Designing a minibinder against a DUF6265 protein

The target is a DUF6265 domain-containing protein from Bacteroidota, and the sequence used here may be one domain of it. The binding site spans several strands and their adjoining loops, mixing hydrophobic surfaces with charged side chains.

Target sequence: MKLPFITLFLVAIITGIQAQNISKETTSNFEKLSWLTGTWNRTNVKPGRTAHERWEMAGKYEMKGYGISMKEKDTAFVEKIRLVIKDDHIWYVADVPENKEPVYFKLTTITADGFTCENPAHDFPKRIDYKLNGNKLTATISAGDKAMTYLFERK

Starting minibinder, 67 residues: VLLLNRFVLKYDGKYYDSDGNEVDFDEDDDDLAPLPETYTIEGKTFIKFGTGSKKPFLDVVKKVLKQ

Backbone model:
Amino acid sequence: MKLPFITLFLVAIITGIQAQNISKETTSNFEKLSWLTGTWNRTNVKPGRTAHERWEMAGKYEMKGYGISMKEKDTAFVEKIRLVIKDDHIWYVADVPENKEPVYFKLTTITADGFTCENPAHDFPKRIDYKLNGNKLTATISAGDKAMTYLFERK
Amino acid sequence: VLLLNRFVLKYDGKYYDSDGNEVDFDEDDDDLAPLPETYTIEGKTFIKFGTGSKKPFLDVVKKVLKQ
Repeated sequence: MKLPFITLFLVAIITGIQAQNISKETTSNFEKLSWLTGTWNRTNVKPGRTAHERWEMAGKYEMKGYGISMKEKDTAFVEKIRLVIKDDHIWYVADVPENKEPVYFKLTTITADGFTCENPAHDFPKRIDYKLNGNKLTATISAGDKAMTYLFERK
Repeated sequence: VLLLNRFVLKYDGKYYDSDGNEVDFDEDDDDLAPLPETYTIEGKTFIKFGTGSKKPFLDVVKKVLKQ
């Protein structure tokens, strides 16, 4: 009885690695946003009201934010916000419990002390600007001639 | 920031959230009340306080009109 030799072919199955190619420019720009972490107390509110925005790192290239508004001592509103990389762009993502889908704003300008993000298909706002000045933060939402400004101080 | 995709609808002296549920709303609200926009739809007046796109607002209008 002749035993056949067994030639073992290691078939290297190259499963398609779906790598998102993230450029150095995009990762470098994301790292410029680290100043946003912490708690920002809103300063332009009416008596009996408070609001703050809190940001934390949720991964190397993800930040989670919370916008919290209070009337007296009761929580009146919570908005969830994220900064994420998708398709080699940085996105500002607004998510509220009342909506079925989040709203995405693309970061179009990023500097050491601020950023602009935009969604031209959104009716209002179409543009969001964050500007840092020391311990003060100005956030402006706008579309055309219509704008509203949020003033914050770091906690 | 707050209000990036949030509104309150006023119709016939009542307020509704973005799901069409009746809510209490203070027109002295710091976040929504500074942003009113008036709409006339089927001869009826609606006020949107806040932000967002037209389609979600019109969906709430439809829901409110069915009540």

All structures and effects on binding described here come from a structure prediction model, and none is measured in a laboratory.

The starting binder meets the target mainly through loops. Its N-terminal residues lie along the strands near target E79, Y92 and Y150. Its acidic stretch from D26 to D31 faces target R42, K46, R49 and K71, while its segment from T51 to K54 meets target D123, F124 and P125. Each round changes the best design so far, called the template.

Round 1. What does R6I do in the binder's N-terminal loop?

Prediction: The variant underperforms in silico, and the template stays. Binder R6 rests against target F77, an aromatic ring that suits arginine's long chain and flat charged tip. The shorter isoleucine may serve less well in this template, but the variant has no reliable placement on the target, so its contacts are unknown.

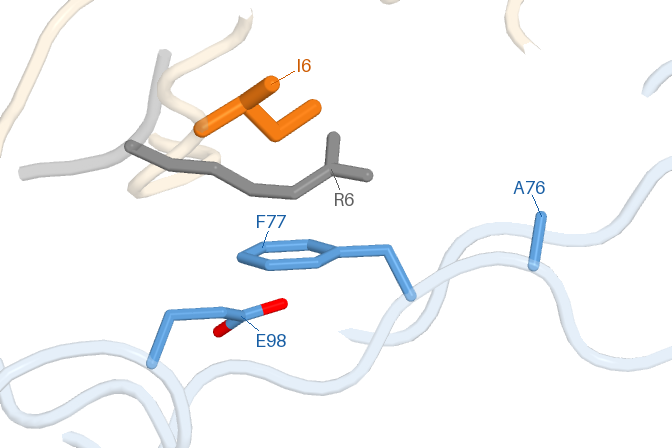
R6I overlaid on the earlier pose, with the old side chain gray, the new one orange and target A76, F77 and E98 blue. Only one of the repeated predictions is pictured each time, with dashes for its possible hydrogen bonds; only those that persist from model to model count as bonds in the text.

Round 2. How does D30E+T51L, changing two separate loops, compare with the template?

Prediction: Predicted affinity decreases, and both changes are dropped. Binder D30 lies against target K46 and hydrogen-bonds to its backbone, while binder T51 touches target F124 and P125. Glutamate keeps the charge but adds length, and leucine adds bulk while removing a hydroxyl. The new pose is uncertain, and neither change can be singled out.

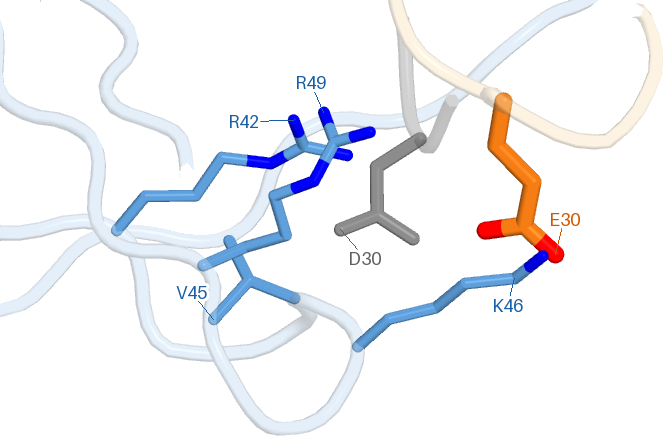
D30E beside target R42, V45, K46 and R49.

Round 3. What follows from P36W+G52H, in the third strand and a later loop?

Prediction: The variant is predicted to bind far more weakly and is discarded. Binder P36 has no consistent target contact, whereas G52 forms a backbone-to-backbone hydrogen bond with target F124. Glycine allows close approaches and unusual backbone angles that histidine may prevent. With no dependable pose, however, the large tryptophan could also be responsible.

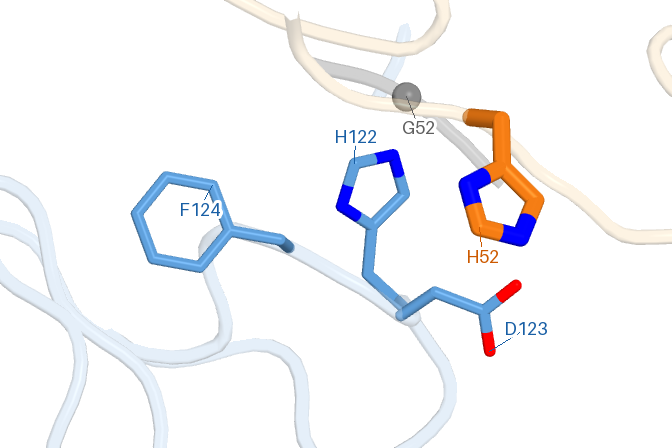
G52H near target H122, D123 and F124.

Round 4. How do the loop changes L4H+S53E fare?

Prediction: They underperform in silico and are not kept. Binder L4 nestles among target Y92, A94, P125 and I128, a largely hydrophobic pocket that may suit polar histidine poorly. Binder S53 hydrogen-bonds to the backbone of target D123, where glutamate could bring like charges together. Both explanations are inferences, since the variant's position is unresolved.

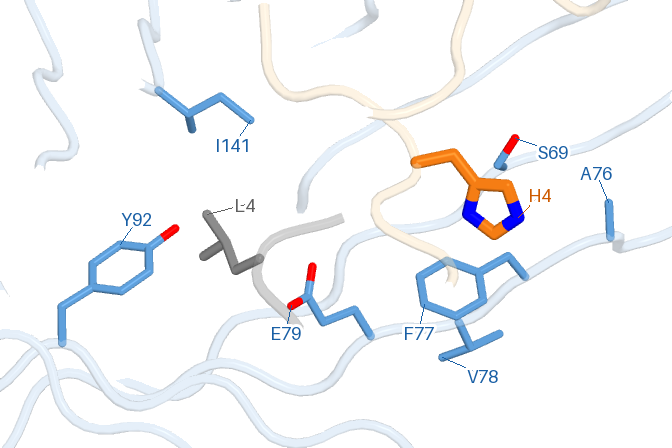
L4H overlaid on the earlier pose, with target F77, E79, Y92 and I141.

Round 5. What happens with L35K, just before the third strand?

Prediction: Predicted affinity decreases, so leucine stays. Binder L35 only grazes target K146 and M148. Lysine might be repelled by K146 and be a poorer partner for methionine, but such faint contacts and an unreliable new pose leave the cause open.

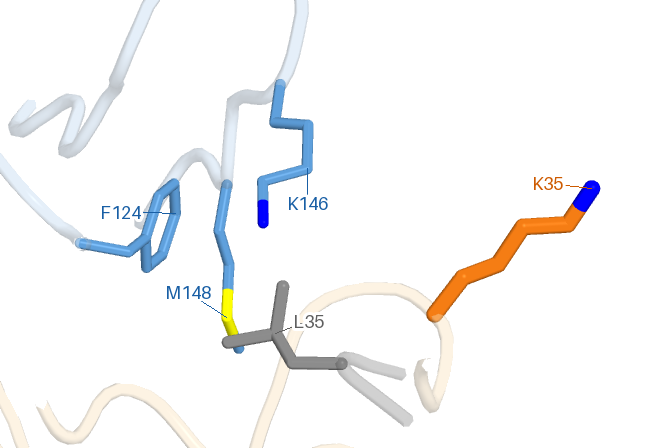
L35K with target F124, K146 and M148.

Round 6. Which way does V1L+T51Q move the design, changing the N-terminus and a distant loop position?

Prediction: It is predicted to bind more weakly, and the template stands. Binder V1 sits against target Y130 and Y150, with its backbone hydrogen-bonded to E53, Y92 and Y130. A longer side chain might disturb this arrangement, and glutamine may fit target F124 and P125 less neatly than compact threonine. No trustworthy pose separates these possibilities.

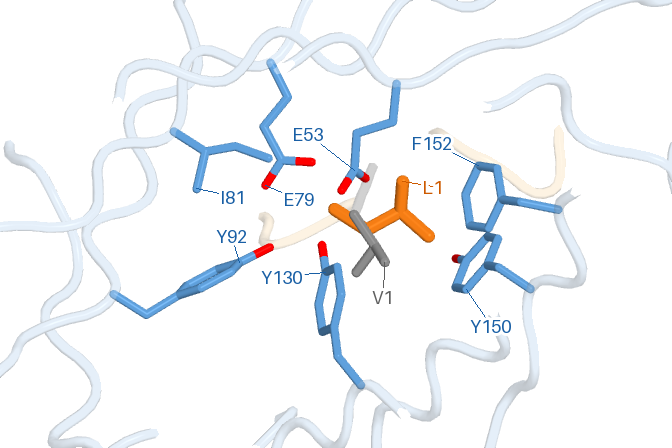
V1L among target E53, Y92, Y130 and Y150.

Round 7. What is the effect of D29A+D31S in the acidic loop?

Prediction: Predicted affinity decreases, and both aspartates remain. Binder D29 forms a salt bridge with target R49, while binder D31 pairs with target R42 and hydrogen-bonds to S69. The variant cannot be placed with certainty, but neutral alanine and serine cannot form salt bridges. Lost charge pairing is a plausible cause, at either position or both.

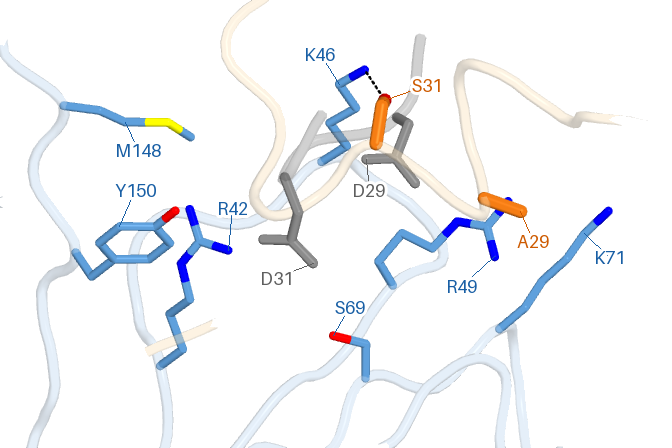
D29A+D31S with target R42, R49, S69 and K71.

Round 8. How does L4F, in the N-terminal loop, perform?

Prediction: It underperforms in silico, so L4 is retained. Phenylalanine preserves hydrophobic character, but its ring is larger and more rigid than leucine's branched tip. Although the new pose is doubtful, the result suggests that shape matters in the pocket lined by target Y92, A94, P125 and I128.

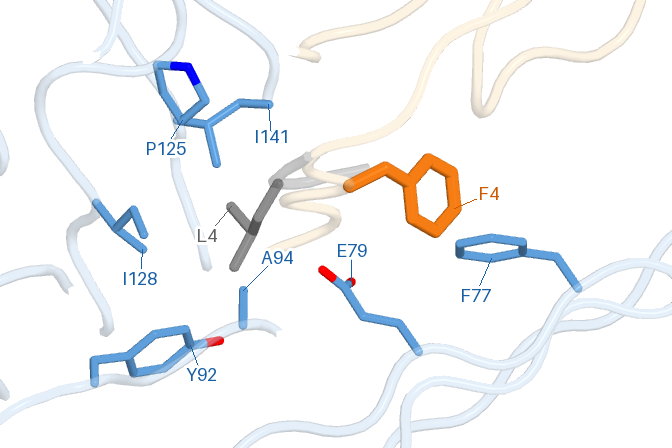
L4F overlaid on the earlier pose, with target Y92, A94, P125 and I128.

Round 9. What about L3N, one position earlier?

Prediction: Predicted affinity increases, and L3N enters the template. Both leucine and asparagine hydrogen-bond to target E79 through their backbone, so the contacts do not explain the gain. One possibility is that a small polar side chain is more comfortable where leucine finds no hydrophobic partner.

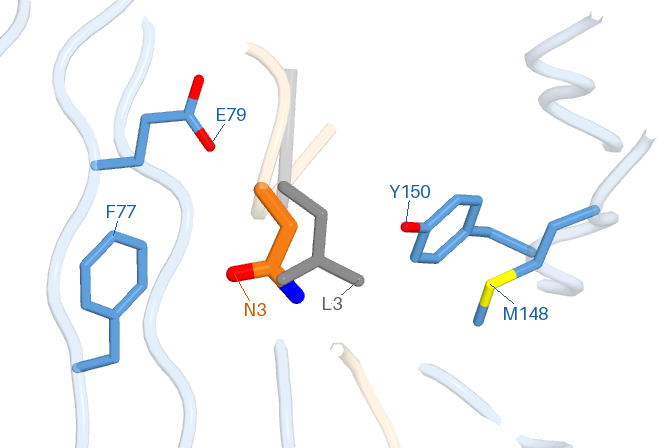
L3N near target F77, E79, M148 and Y150.

Round 10. What does P34D bring to the loop before the third strand?

Prediction: The variant is predicted to bind more tightly and becomes the template. Binder P34, which touches target M148 in the starting design, has no lasting contact once L3N is present. D34 forms a salt bridge with target K46, plausibly extending the match between the acidic loop and the basic patch. Elsewhere, binder L2 gains contact with target I68 and binder D31 with target M148, while binder N5 loses a hydrogen bond to target H122.

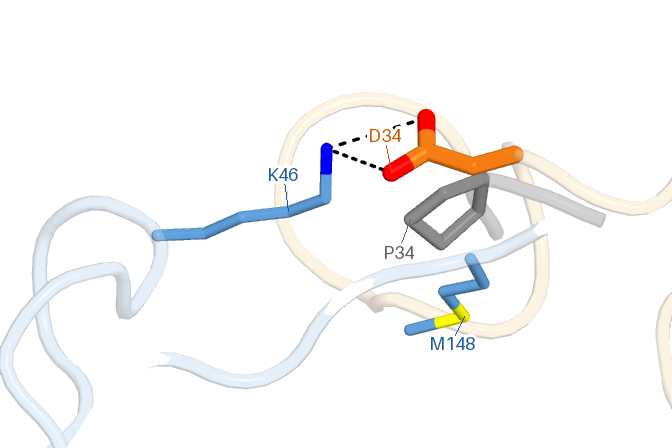
P34D beside target K46 and M148.

Round 11. How does the design respond to D30S in the acidic loop?

Prediction: Predicted affinity is about the same, and the template is kept. Binder D30 now forms a salt bridge with target R49, whereas serine merely brushes target K46. Binder L2 also loses contact with target I68. This salt bridge appears dispensable, perhaps because neighbouring aspartates supply enough negative charge.

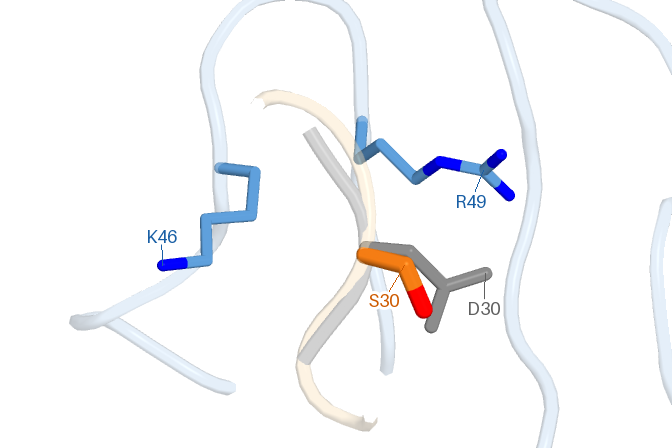
D30S with target K46 and R49.

Round 12. What comes of L2I+E37I, in the N-terminal loop and third strand?

Prediction: Predicted affinity decreases sharply, and the pair is rejected. Binder L2 lies against target G67, I68, S69 and E79, with a backbone hydrogen bond to Y150. Isoleucine, which branches closer to the backbone, only rests against Y150. Binder residue 37 moves from skimming target K146 to contacting D123 and F124.

Binder Y39 and K48 gain polar contacts with target D123, while binder D30 loses its salt bridge to target R49. The interface seems to rearrange, and either change could drive that.

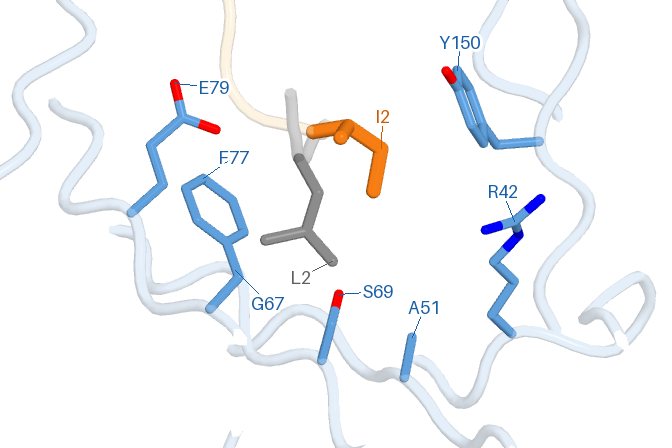
L2I among target G67, S69, F77, E79 and Y150.

Round 13. How does V1L+E37A, in the same two regions, compare?

Prediction: It performs about level with the template in silico and is not adopted. Binder L1 leaves valine's place beside target Y130 and Y150 for a surface including A51, G67, I68, S69 and F77. Binder L2 moves the other way, from target G67, I68 and S69 to Y130 and A139. This exchange may preserve the hydrophobic coverage. Binder A37, like glutamate, hardly reaches target K146.

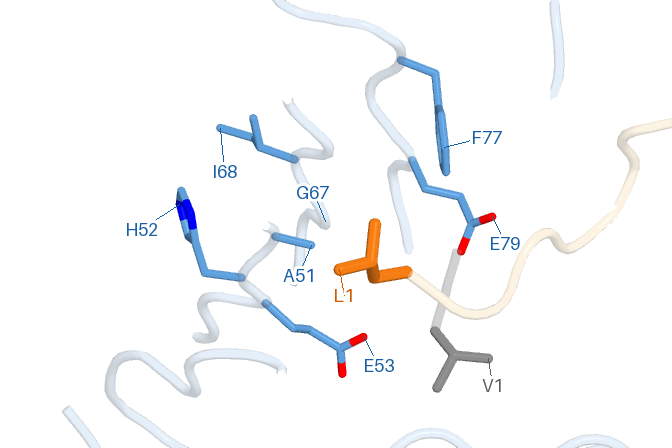
V1L with target A51, E53, G67, I68 and F77.

Round 14. What happens when the N-terminal loop takes N3H+N5Y?

Prediction: The design is predicted to bind more weakly, so both asparagines stay. Binder H3 keeps the backbone hydrogen bond to target E79 and adds a hydrogen bond to Y150. Binder Y5 keeps contact with target V96 and also reaches V103 and H122, while binder L2 loses contact with target E79. The rings may crowd the loop, though these mostly added contacts give no clear reason for the decline.

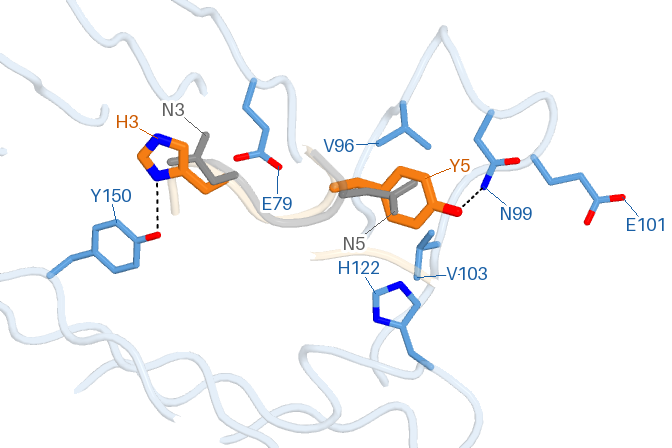
N3H+N5Y near target E79, V96, V103, H122 and Y150.

Round 15. What does G52V do in the loop before the first helix?

Prediction: It underperforms by a wide margin in silico, and glycine stays. The backbone hydrogen bond to target F124 disappears, and valine finds no stable contact in return. Binder L2 trades packing against target S69 and E79 for a backbone hydrogen bond to E79, and binder L35 loses target K146. This single change suggests that the loop needs glycine's small size or flexibility, which also fits round 3.

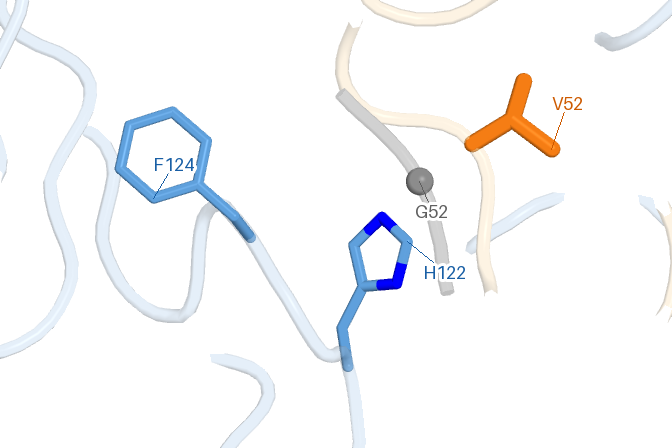
G52V beside target H122 and F124.

Round 16. How does the pair of loop changes R6I+S53Q fare?

Prediction: It outperforms the template in silico and replaces it. Binder S53 touches target D123 and hydrogen-bonds to its backbone. The longer, neutral glutamine keeps that bond, adds others to the A121 backbone and to H122, and leans on H122. Binder I6 only brushes target F77, much as arginine does in this template. Binder L2 loses some packing, but L2 and L4 gain backbone hydrogen bonds to target E79 and H122, respectively.

Glutamine offers a tempting explanation, yet neither change is tested alone on this template, so the gain belongs to the pair.

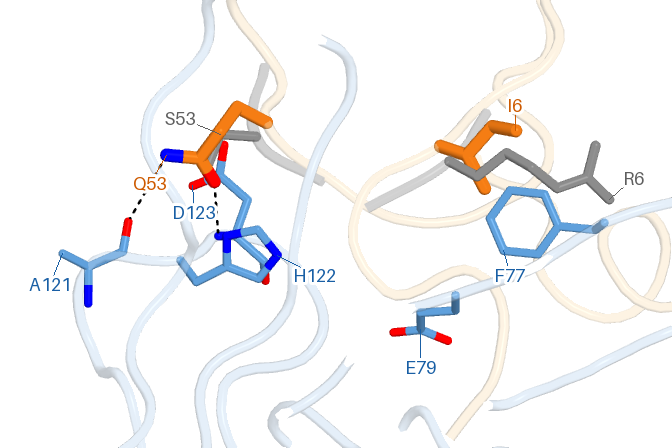
R6I+S53Q with target F77, E79, A121, H122 and D123.

Round 17. What results from D30S+I47T, in the acidic loop and fourth strand?

Prediction: Predicted affinity is essentially unchanged, and neither change is carried forward. Binder S30 again gives up the salt bridge to target R49 for a glancing contact with K46. Binder residue 47 has no persistent target contact in either form. Binder Q53 also loses its hydrogen bond to target H122, and binder L4 its packing against target E79, apparently at little net cost.

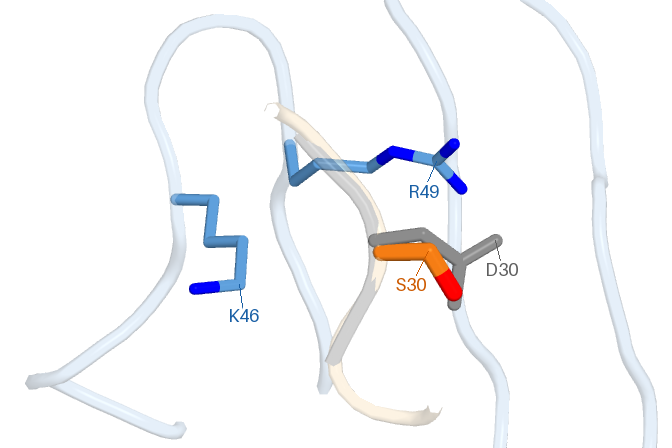
D30S near target K46 and R49.

Round 18. How does V8I, in the first strand, affect the design?

Prediction: It is predicted to bind about equally well, and the template remains. Neither valine nor isoleucine engages the target consistently, although binder L2 gains contact with target F77. Both side chains suit strands, which may explain why the swap is tolerated.

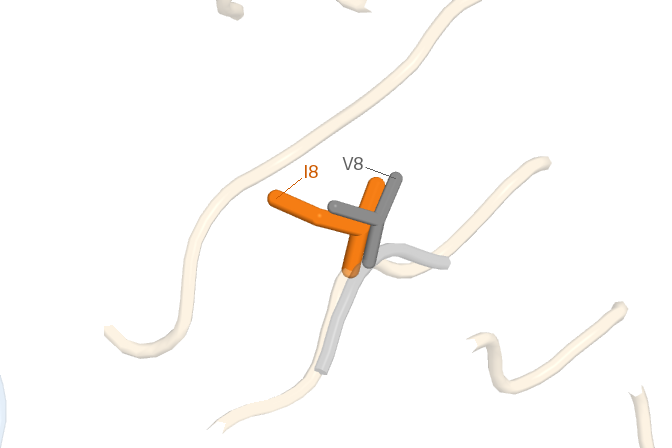
V8I, with no target residue close enough to be drawn.

Round 19. What does N3M+L4F do to the N-terminal loop?

Prediction: Predicted affinity decreases greatly, and the template is retained. Binder M3 still touches target F77 but lacks asparagine's backbone hydrogen bond to E79. Binder F4 keeps leucine's pocket contacts and reaches target F105, yet loses the backbone hydrogen bond to H122. Binder L2 shifts toward target I141 and Y150, and binder N5 loses target V103 and H122. Added bulk may displace the backbone, consistent with round 8, though the size of this loss cannot be assigned to either change.

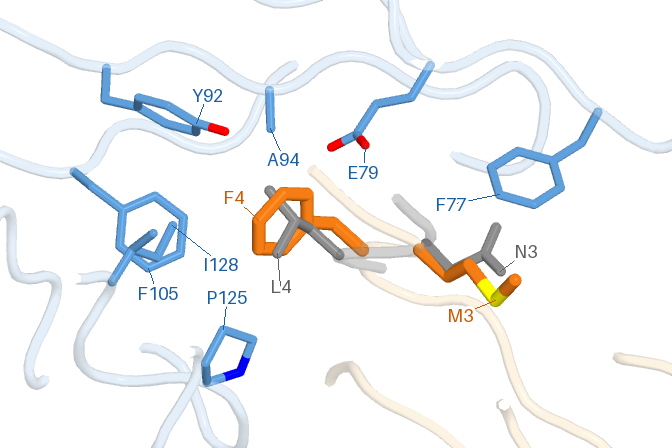
N3M+L4F among target F77, E79, Y92, F105, P125 and I128.

The best design overall is the template from round 16, carrying L3N+R6I+P34D+S53Q. It is predicted to bind far more tightly than the starting design, and its interface is modelled with confidence.

Final sequence: VLNLNIFVLKYDGKYYDSDGNEVDFDEDDDDLADLPETYTIEGKTFIKFGTGQKKPFLDVVKKVLKQ

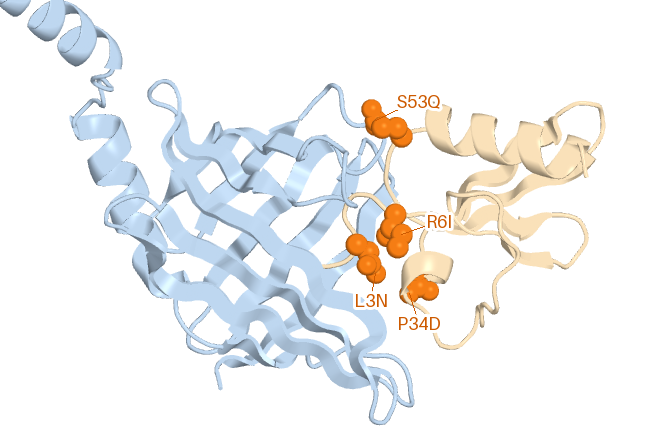
The whole final complex, with the target pale blue, the binder pale orange and the side chains that differ from the start as orange spheres.

Against this target, the predictions favor a binder whose N-terminal loop combines backbone hydrogen bonds with modestly sized side chains. Binder V1 lies against target Y130 and Y150, L2 covers target G67 and I68, and L4 fills the pocket around target Y92 and I128. Polar asparagine is preferred to leucine at binder position 3.

They also favor aspartates facing the basic patch: binder D29 with target R49 and K71, D31 with target R42, and D34 with target K46. Binder position 30 tolerates serine. At the target loop from A121 to P125, the favored arrangement is compact T51, glycine at 52 for the backbone bond to target F124, and a neutral, hydrogen-bonding Q53, adopted together with I6.

The predictions argue against phenylalanine at binder position 4, lysine at 35 and added bulk at 52. Paired changes also suggest caution with isoleucine at 2, larger residues at 3 and 5, and removing the charges at 29 and 31 together. Extra side-chain contacts tend to bring little in these models when the backbone loses its hydrogen bonds to the target.